Side-chain replacements in a minibinder against UPF0303 protein D8676_05575

The target is D8676_05575, a UPF0303 family protein from Hyphomicrobiales. Its site combines helix, strand and loop surfaces, with both greasy side chains and exposed backbone. The starting binder, 67 residues long, engages it through its first two helices and its C-terminal tail. Every structure and binding effect described here comes from computation, not measurement.

Target sequence: MSVADDIAKIAEQEKRLAFSAFDEATAFTIGSALRERALAENLPVVIQVSVWDRLLFYAALPGSSSSNFDWVRRKINVVKMFQKSTYRMVLEQNSPDRAFKTGHGLPVTDYVLAGGGFPVMIKGVGAVGAFGVSGLPERQDHGIIVDALCDHLKIKRKTLALPDRAD

Starting binder: MFTEEDVEAFKSYLDQYPGLFRNYALSEAAYLIAIGRITDPAELKRFVRRLRREVRAYERENGVSLD

The predicted pose of the binder on its target:
Amino acid sequence: MSVADDIAKIAEQEKRLAFSAFDEATAFTIGSALRERALAENLPVVIQVSVWDRLLFYAALPGSSSSNFDWVRRKINVVKMFQKSTYRMVLEQNSPDRAFKTGHGLPVTDYVLAGGGFPVMIKGVGAVGAFGVSGLPERQDHGIIVDALCDHLKIKRKTLALPDRAD
Amino acid sequence: MFTEEDVEAFKSYLDQYPGLFRNYALSEAAYLIAIGRITDPAELKRFVRRLRREVRAYERENGVSLD
Repeated sequence: MSVADDIAKIAEQEKRLAFSAFDEATAFTIGSALRERALAENLPVVIQVSVWDRLLFYAALPGSSSSNFDWVRRKINVVKMFQKSTYRMVLEQNSPDRAFKTGHGLPVTDYVLAGGGFPVMIKGVGAVGAFGVSGLPERQDHGIIVDALCDHLKIKRKTLALPDRAD
Repeated sequence: MFTEEDVEAFKSYLDQYPGLFRNYALSEAAYLIAIGRITDPAELKRFVRRLRREVRAYERENGVSLD
């Protein structure tokens, strides 16, 4: 089990968890499913679903904080700039520095390299938005988005989920 | 609505742009395609050329580069 295997699985997630169309109703349905799970499991997260430059769904769960609100916004900005999930980028960088290239001018106040941002992928086109979760360890923030997308698209979770870490 | 071939040709067109601009341009263009605001491939290329000029001006004014 390796970082390379996880990266390949996430690339598969991004390809397969794609929509033919994505609108306000879809964002509300998936956002609500995430919120329902977070309530049932007492997850202290914030959830955001956006298309570029429009927020379509937002929920703050009990126990979440203003830092979670700020982090989820910054994760979504990373998806827009890089056209890939934030946890994939964390694994690809494979470094504790978590830095963007300085010359790109991506201020830390608007961008954070941490798992929990996942593209709203339109099949054959690209990312037109992002799902964001903040409040859990980053592998779990990423994983609950993937689970919700699998459920919505009628794909078995096990076919796309990252394996549990044996640590 | 664009065909799959039109979209793939546009993505190949974007490969000529260096660095992070390519991804940013794809994000802006993908959204406009998805909501139907741009309806033909020539219009997409004009949009990207305009976006490139705007980003270059921003880069000069702020001392940054998406390359």

Each mutant is compared with the parent sequence, the best design up to that point. All replacements are in the binder.

(1) Changing valine 64 to threonine, in the tail, is predicted to be neutral, and the parent sequence stands. The similarly shaped side chains both rest against target Gly105, so this spot appears to tolerate a hydroxyl. Binder Leu66 gains contact with target His104, without evident benefit.

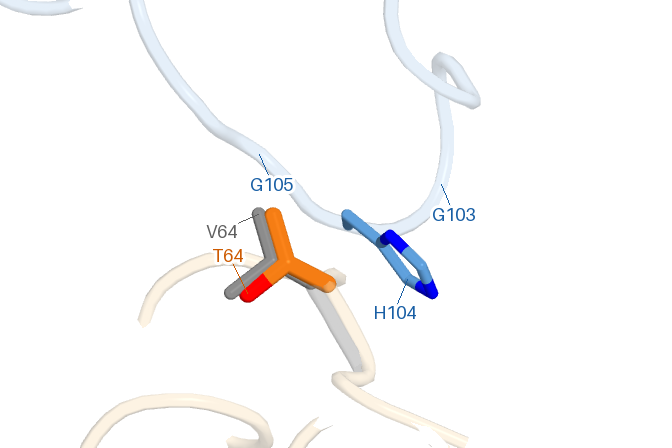
Valine 64 to threonine beside target Gly103, His104 and Gly105, with the old side chain gray, the new one orange and the target blue. The close-ups each come from a single predicted structure, whose polar contacts are dashed; only those that persist from model to model count as bonds in the text.

(2) A mutant combining alanine 30 to glycine, tyrosine 31 to phenylalanine and valine 64 to threonine outperforms in silico and becomes the parent sequence. In helix 2, Gly30 gives up alanine's contact with target Gly126 and only grazes Val125 and Val128. Phe31 keeps the target's Val51 and Trp52 and adds Asp53 and Val128, while Thr64 stays against Gly105. Trimming these side chains may let the ring settle into a largely hydrophobic patch, but no single replacement can be credited.

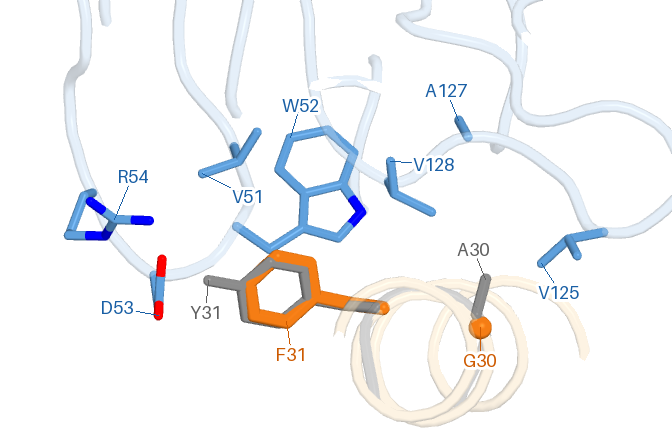
Tyrosine 31 to phenylalanine and alanine 30 to glycine near target Val51, Trp52, Asp53 and Val128.

(3) Replacing phenylalanine 2 with leucine, near the N-terminus, and glutamine 16 with arginine, in helix 1, is predicted to strengthen binding. Both are carried forward. Neither position touches the target consistently before or after, so the contacts leave the gain unexplained.

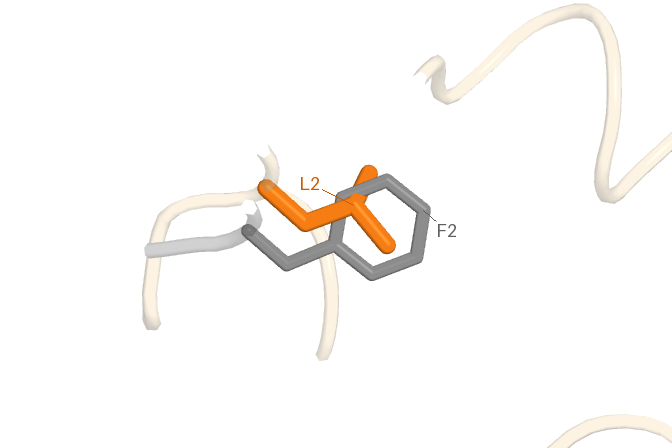
Phenylalanine 2 to leucine, with no target residue near enough to draw.

(4) With lysine 11 to methionine, serine 27 to leucine and glycine 30 to methionine, the modelled interaction gets much weaker, and no reliable binding mode emerges. In the parent sequence, Lys11 of helix 1 hydrogen-bonds to the backbone of target Gly124 and Val125. Ser27 of helix 2 lies against target Trp52 and bonds to Gln83 and the Lys80 backbone. The new side chains cannot supply these bonds, and bulk at 27 and 30 may crowd the interface.

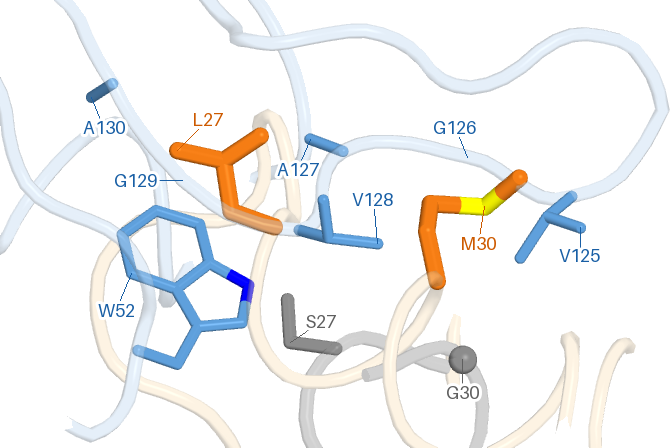
Serine 27 to leucine and glycine 30 to methionine, overlaid on the earlier pose near target Trp52 and Val125 to Ala130.

(5) Glycine 30 to asparagine, with threonine 64 to valine, is strongly disfavored by the calculation. Asn30 meets target Val125 and Gly126 and bonds to the Ala127 backbone. However, binder Lys11 loses its bond to Gly124, and binder Asn23 trades its packing against Phe82 and Gln83 for a backbone bond to Gln83. Since the exchange at 64 is neutral in mutant 1, Asn30 is the likelier cause, perhaps by displacing the helix.

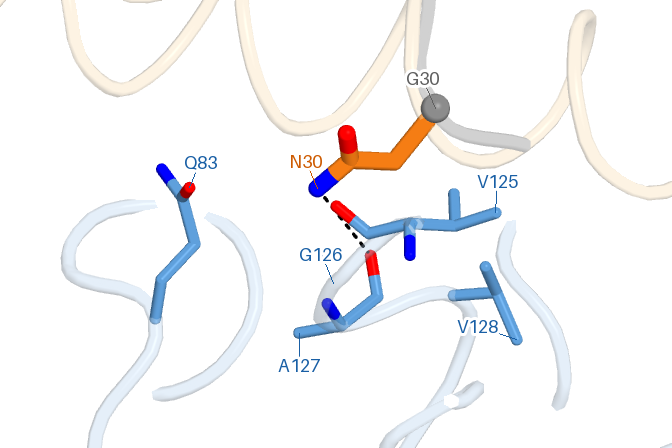
Glycine 30 to asparagine among target Gln83, Val125, Gly126 and Ala127.

(6) Together, glutamate 8 to aspartate, serine 27 to threonine and phenylalanine 31 to arginine are predicted to be highly deleterious. The binder cannot be placed with confidence. Glu8 only skims target Gly124, making the other positions more plausible causes: threonine adds a methyl at a close-fitting spot, and arginine brings charge to the patch around target Trp52.

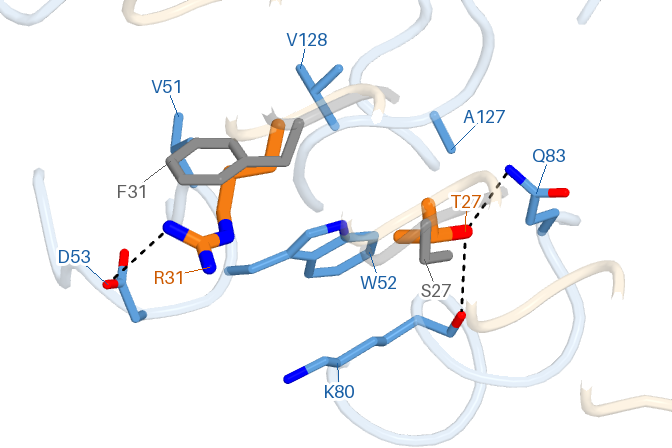
Serine 27 to threonine and phenylalanine 31 to arginine near target Val51, Trp52, Lys80 and Gln83.

(7) The mutant with leucine 26 to methionine and phenylalanine 31 to glycine underperforms badly in silico. Met26, in helix 2, retains target Gln83 and reaches Val125, but Gly31 scarcely touches the surface the ring covered. Binder Asn23 also leaves target Phe82, and the tail's contacts rearrange. Lost aromatic packing, possibly with a looser helix, is a reasonable explanation.

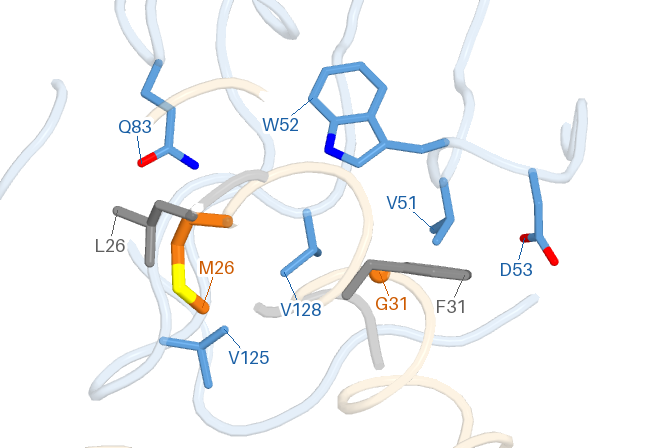
Phenylalanine 31 to glycine and leucine 26 to methionine near target Val51, Trp52, Gln83 and Val125.

(8) Valine 7 to phenylalanine, paired with glycine 30 to asparagine, is predicted to weaken binding greatly. Phe7, in helix 1, contacts target Val125 as valine does. Asn30 bonds to target Gln83 and the Ala127 backbone, yet binder Lys11 loses its backbone bonds and binder Asn23 again leaves Phe82. The resemblance to mutant 5 suggests that filling position 30 costs more than its new bonds return.

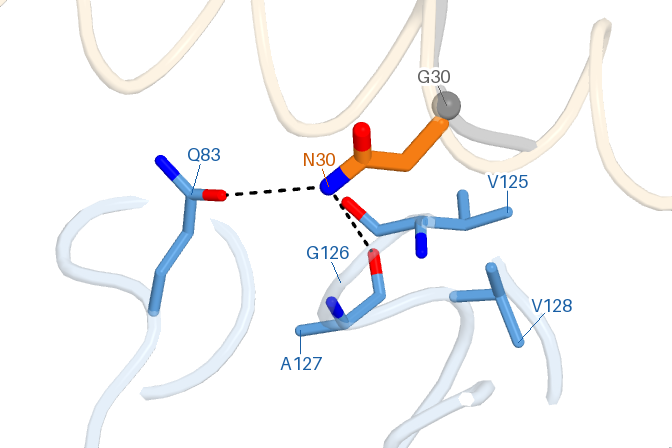
Glycine 30 to asparagine beside target Gln83 and Val125 to Val128.

(9) Changing leucine 20 to tyrosine and glutamate 28 to isoleucine, both in helix 2, makes the modelled interaction far weaker, with no dependable pose. Leu20 nestles against target Met81, Phe82 and His104, where a rigid ring may fit poorly. Isoleucine also cannot form Glu28's salt bridge with target Lys80. Either could account for the result.

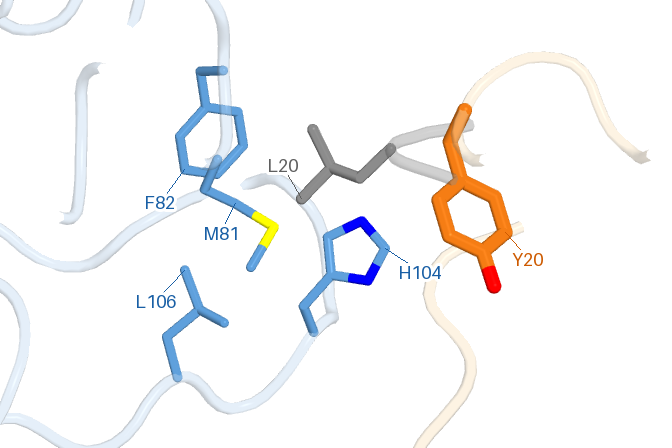
Leucine 20 to tyrosine near target Met81, Phe82, His104 and Leu106.

(10) The calculation strongly disfavors the combination of tyrosine 24 to leucine, glutamate 28 to alanine and phenylalanine 31 to aspartate. The binder's placement becomes uncertain. These replacements remove the ring lying against target Met81, abolish the Lys80 salt bridge and would set a carboxylate beside hydrophobic residues and the like-charged Asp53.

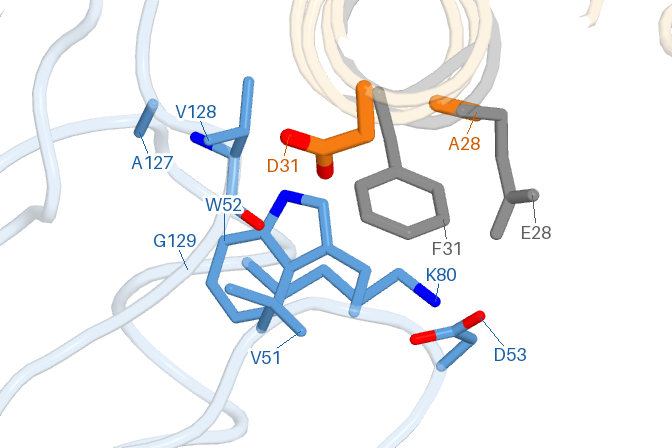
Phenylalanine 31 to aspartate and glutamate 28 to alanine, overlaid on the earlier pose near target Trp52, Asp53 and Lys80.

(11) Valine 7 to serine, asparagine 23 to alanine and leucine 26 to methionine are jointly predicted to be very deleterious, leaving no trustworthy pose. In the parent sequence, Val7 covers target Val125, Asn23 lies against Phe82 and Gln83, and Leu26 also meets Gln83. Shortening the side chains at 7 and 23 probably sacrifices useful packing.

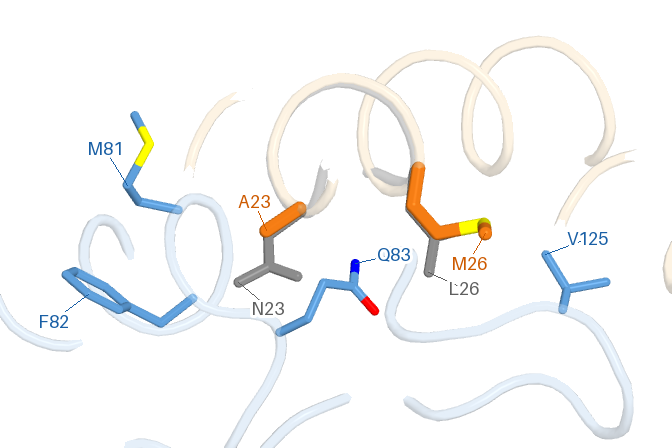
Asparagine 23 to alanine and leucine 26 to methionine, overlaid on the earlier pose near target Phe82, Gln83 and Val125.

(12) A mutant carrying valine 7 to leucine, leucine 20 to methionine and serine 65 to histidine underperforms by a wide margin in silico. Met20 keeps leucine's partners and adds target Leu106, but Leu7 only brushes Val125 and His65 lacks serine's backbone bond to Gly103. Binder Lys11 and Asp67 lose their bonds to Val125 and His104, respectively. Loosening at both ends of the interface appears to outweigh the added contact.

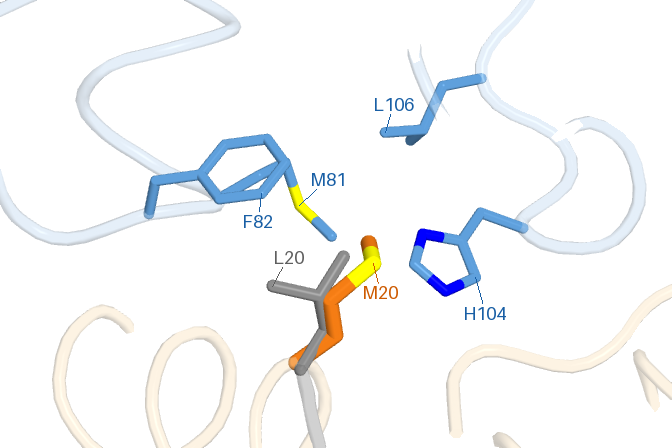
Leucine 20 to methionine against target Met81, Phe82, His104 and Leu106.

(13) Replacing asparagine 23 with alanine and serine 27 with valine is predicted to weaken binding sharply. No convincing pose remains. Alanine offers less surface to target Phe82, and valine lacks the hydroxyl that suits Gln83 and the Lys80 backbone. Leucine, threonine and valine at 27 all accompany this outcome, suggesting a need for serine, although none is tested alone.

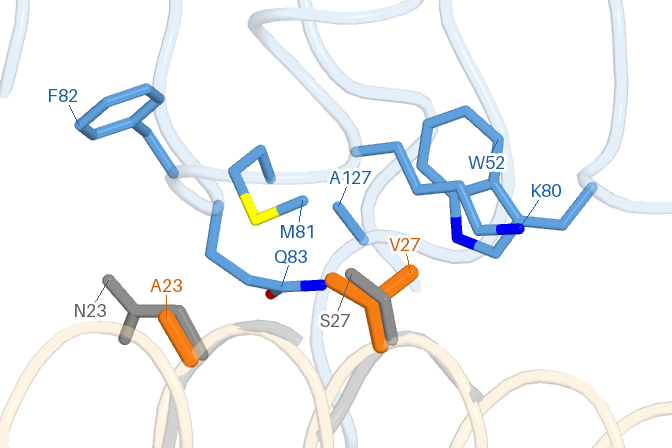
Serine 27 to valine and asparagine 23 to alanine, overlaid on the earlier pose near target Trp52, Lys80, Phe82 and Gln83.

(14) With leucine 26 to isoleucine, phenylalanine 31 to tyrosine and aspartate 67 to glutamine, the modelled interaction gets much weaker. Ile26 and Tyr31 keep their predecessors' partners. In the tail, Gln67 loses the backbone bond to target His104, and binder Ser65 shifts its backbone pairing from Gly103 to His104. That slip may contribute, but the contacts explain the size of the loss poorly.

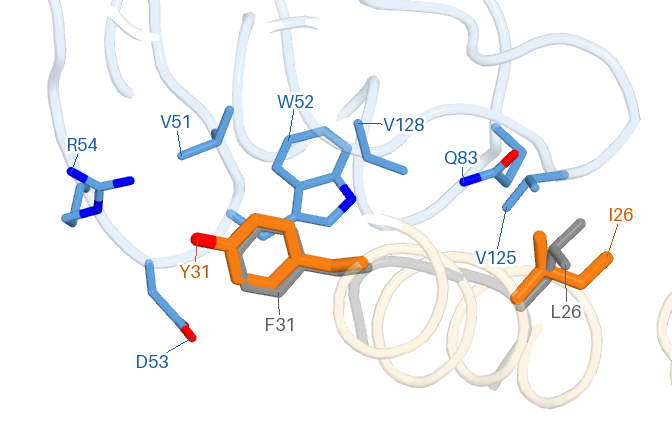
Phenylalanine 31 to tyrosine and leucine 26 to isoleucine near target Val51, Trp52, Asp53 and Gln83.

(15) Changing isoleucine 35 to tyrosine, late in helix 2, is predicted to be beneficial, and this mutant becomes the parent sequence. Isoleucine makes no lasting target contact, whereas tyrosine lies against target Val128 and hydrogen-bonds to the Phe22 backbone. Binder Ala34 now meets target Ile122, and binder Arg37 forms a salt bridge with Asp53. A long ring with a polar tip seems suited to extending the interface here.

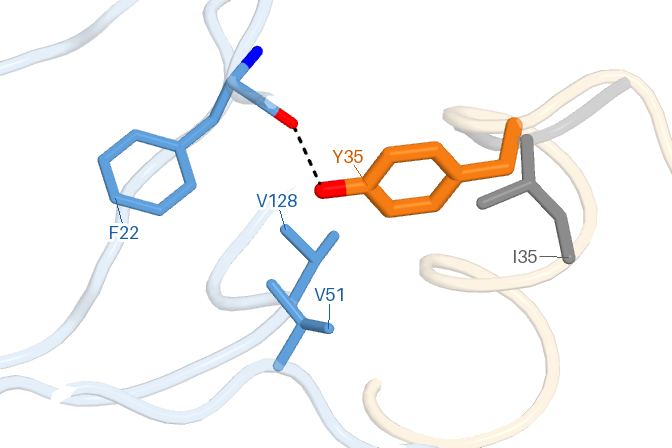
Isoleucine 35 to tyrosine beside target Phe22, Val51 and Val128.

(16) Phenylalanine 31 to alanine, with tyrosine 35 to arginine, is disfavored by the calculation. Ala31 hardly reaches target Trp52. Arg35 gives up the tyrosine's contacts and sits close to target Arg54, where the like charges probably repel. The new contacts of binder Ala34 and Arg37 also disappear.

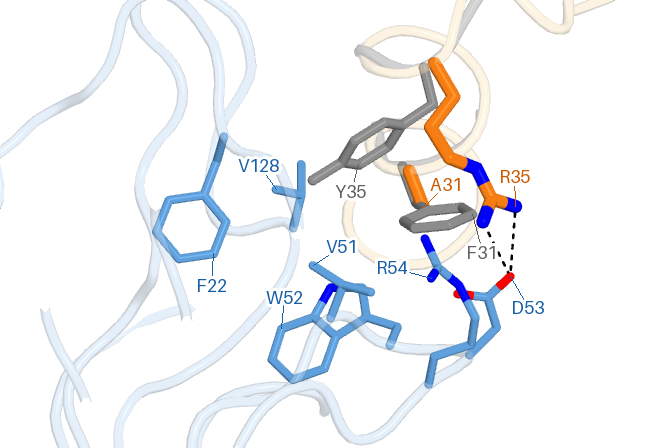
Phenylalanine 31 to alanine and tyrosine 35 to arginine near target Phe22, Trp52, Arg54 and Val128.

(17) The replacement of lysine 11 with tyrosine is predicted to weaken binding severely. Tyr11 leans on target Val125 and bonds to its backbone, but loses Gly124. Binder Asn23 leaves target Gln83, and the tail shifts toward His104. Lysine's flexible chain and ammonium tip probably suit this loop's backbone carbonyls better than a ring does.

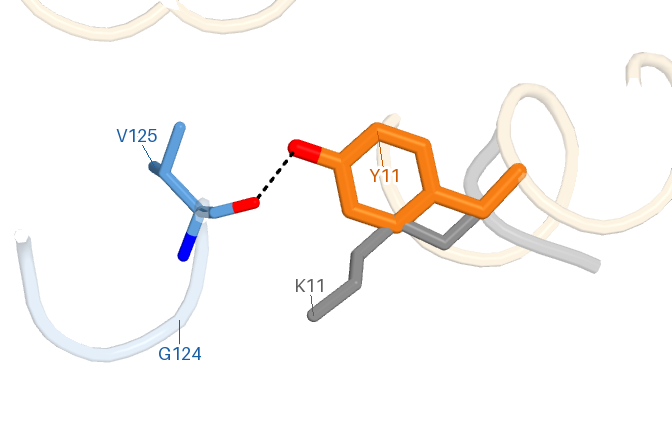
Lysine 11 to tyrosine beside target Gly124 and Val125.

Mutant 15 is the best design overall. It carries Leu2, Arg16, Gly30, Phe31, Tyr35 and Thr64, has a confidently modelled interface, and far outperforms the starting binder in silico.

Final binder: MLTEEDVEAFKSYLDRYPGLFRNYALSEAGFLIAYGRITDPAELKRFVRRLRREVRAYERENGTSLD

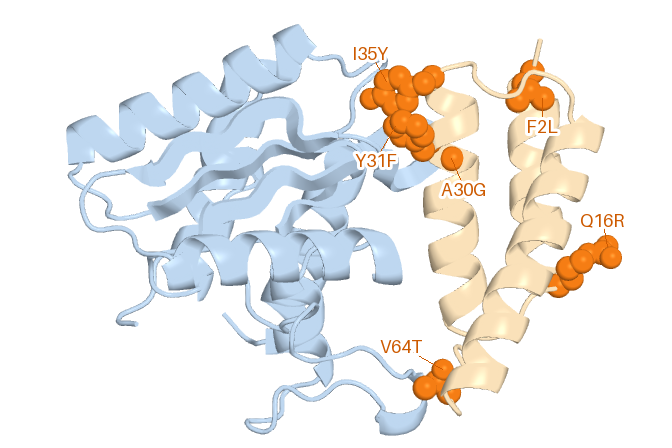
The final complex, with the target pale blue, the binder pale orange and side chains differing from the start as orange spheres.

The predictions favor a binder whose second helix carries most of the interface. It presents aromatic rings at 31, for target Val51 and Trp52, and at 35, where tyrosine also reaches the Phe22 backbone, with Arg37 nearby to pair with Asp53. It keeps a minimal residue at 30, serine at 27 and an acid at 28 facing target Lys80, while Leu20, Asn23, Tyr24 and Leu26 cover target Met81 to Gln83. On the flanks, Lys11 holds the backbone of target Gly124 and Val125, and the tail pairs with Gly103 and His104. The calculations argue against bulk at 27 or 30, small or charged residues at 31, positive charge at 35 and loss of the lysine at 11. The evidence is most direct for positions 11 and 35, since most other preferences are inferred from combined replacements.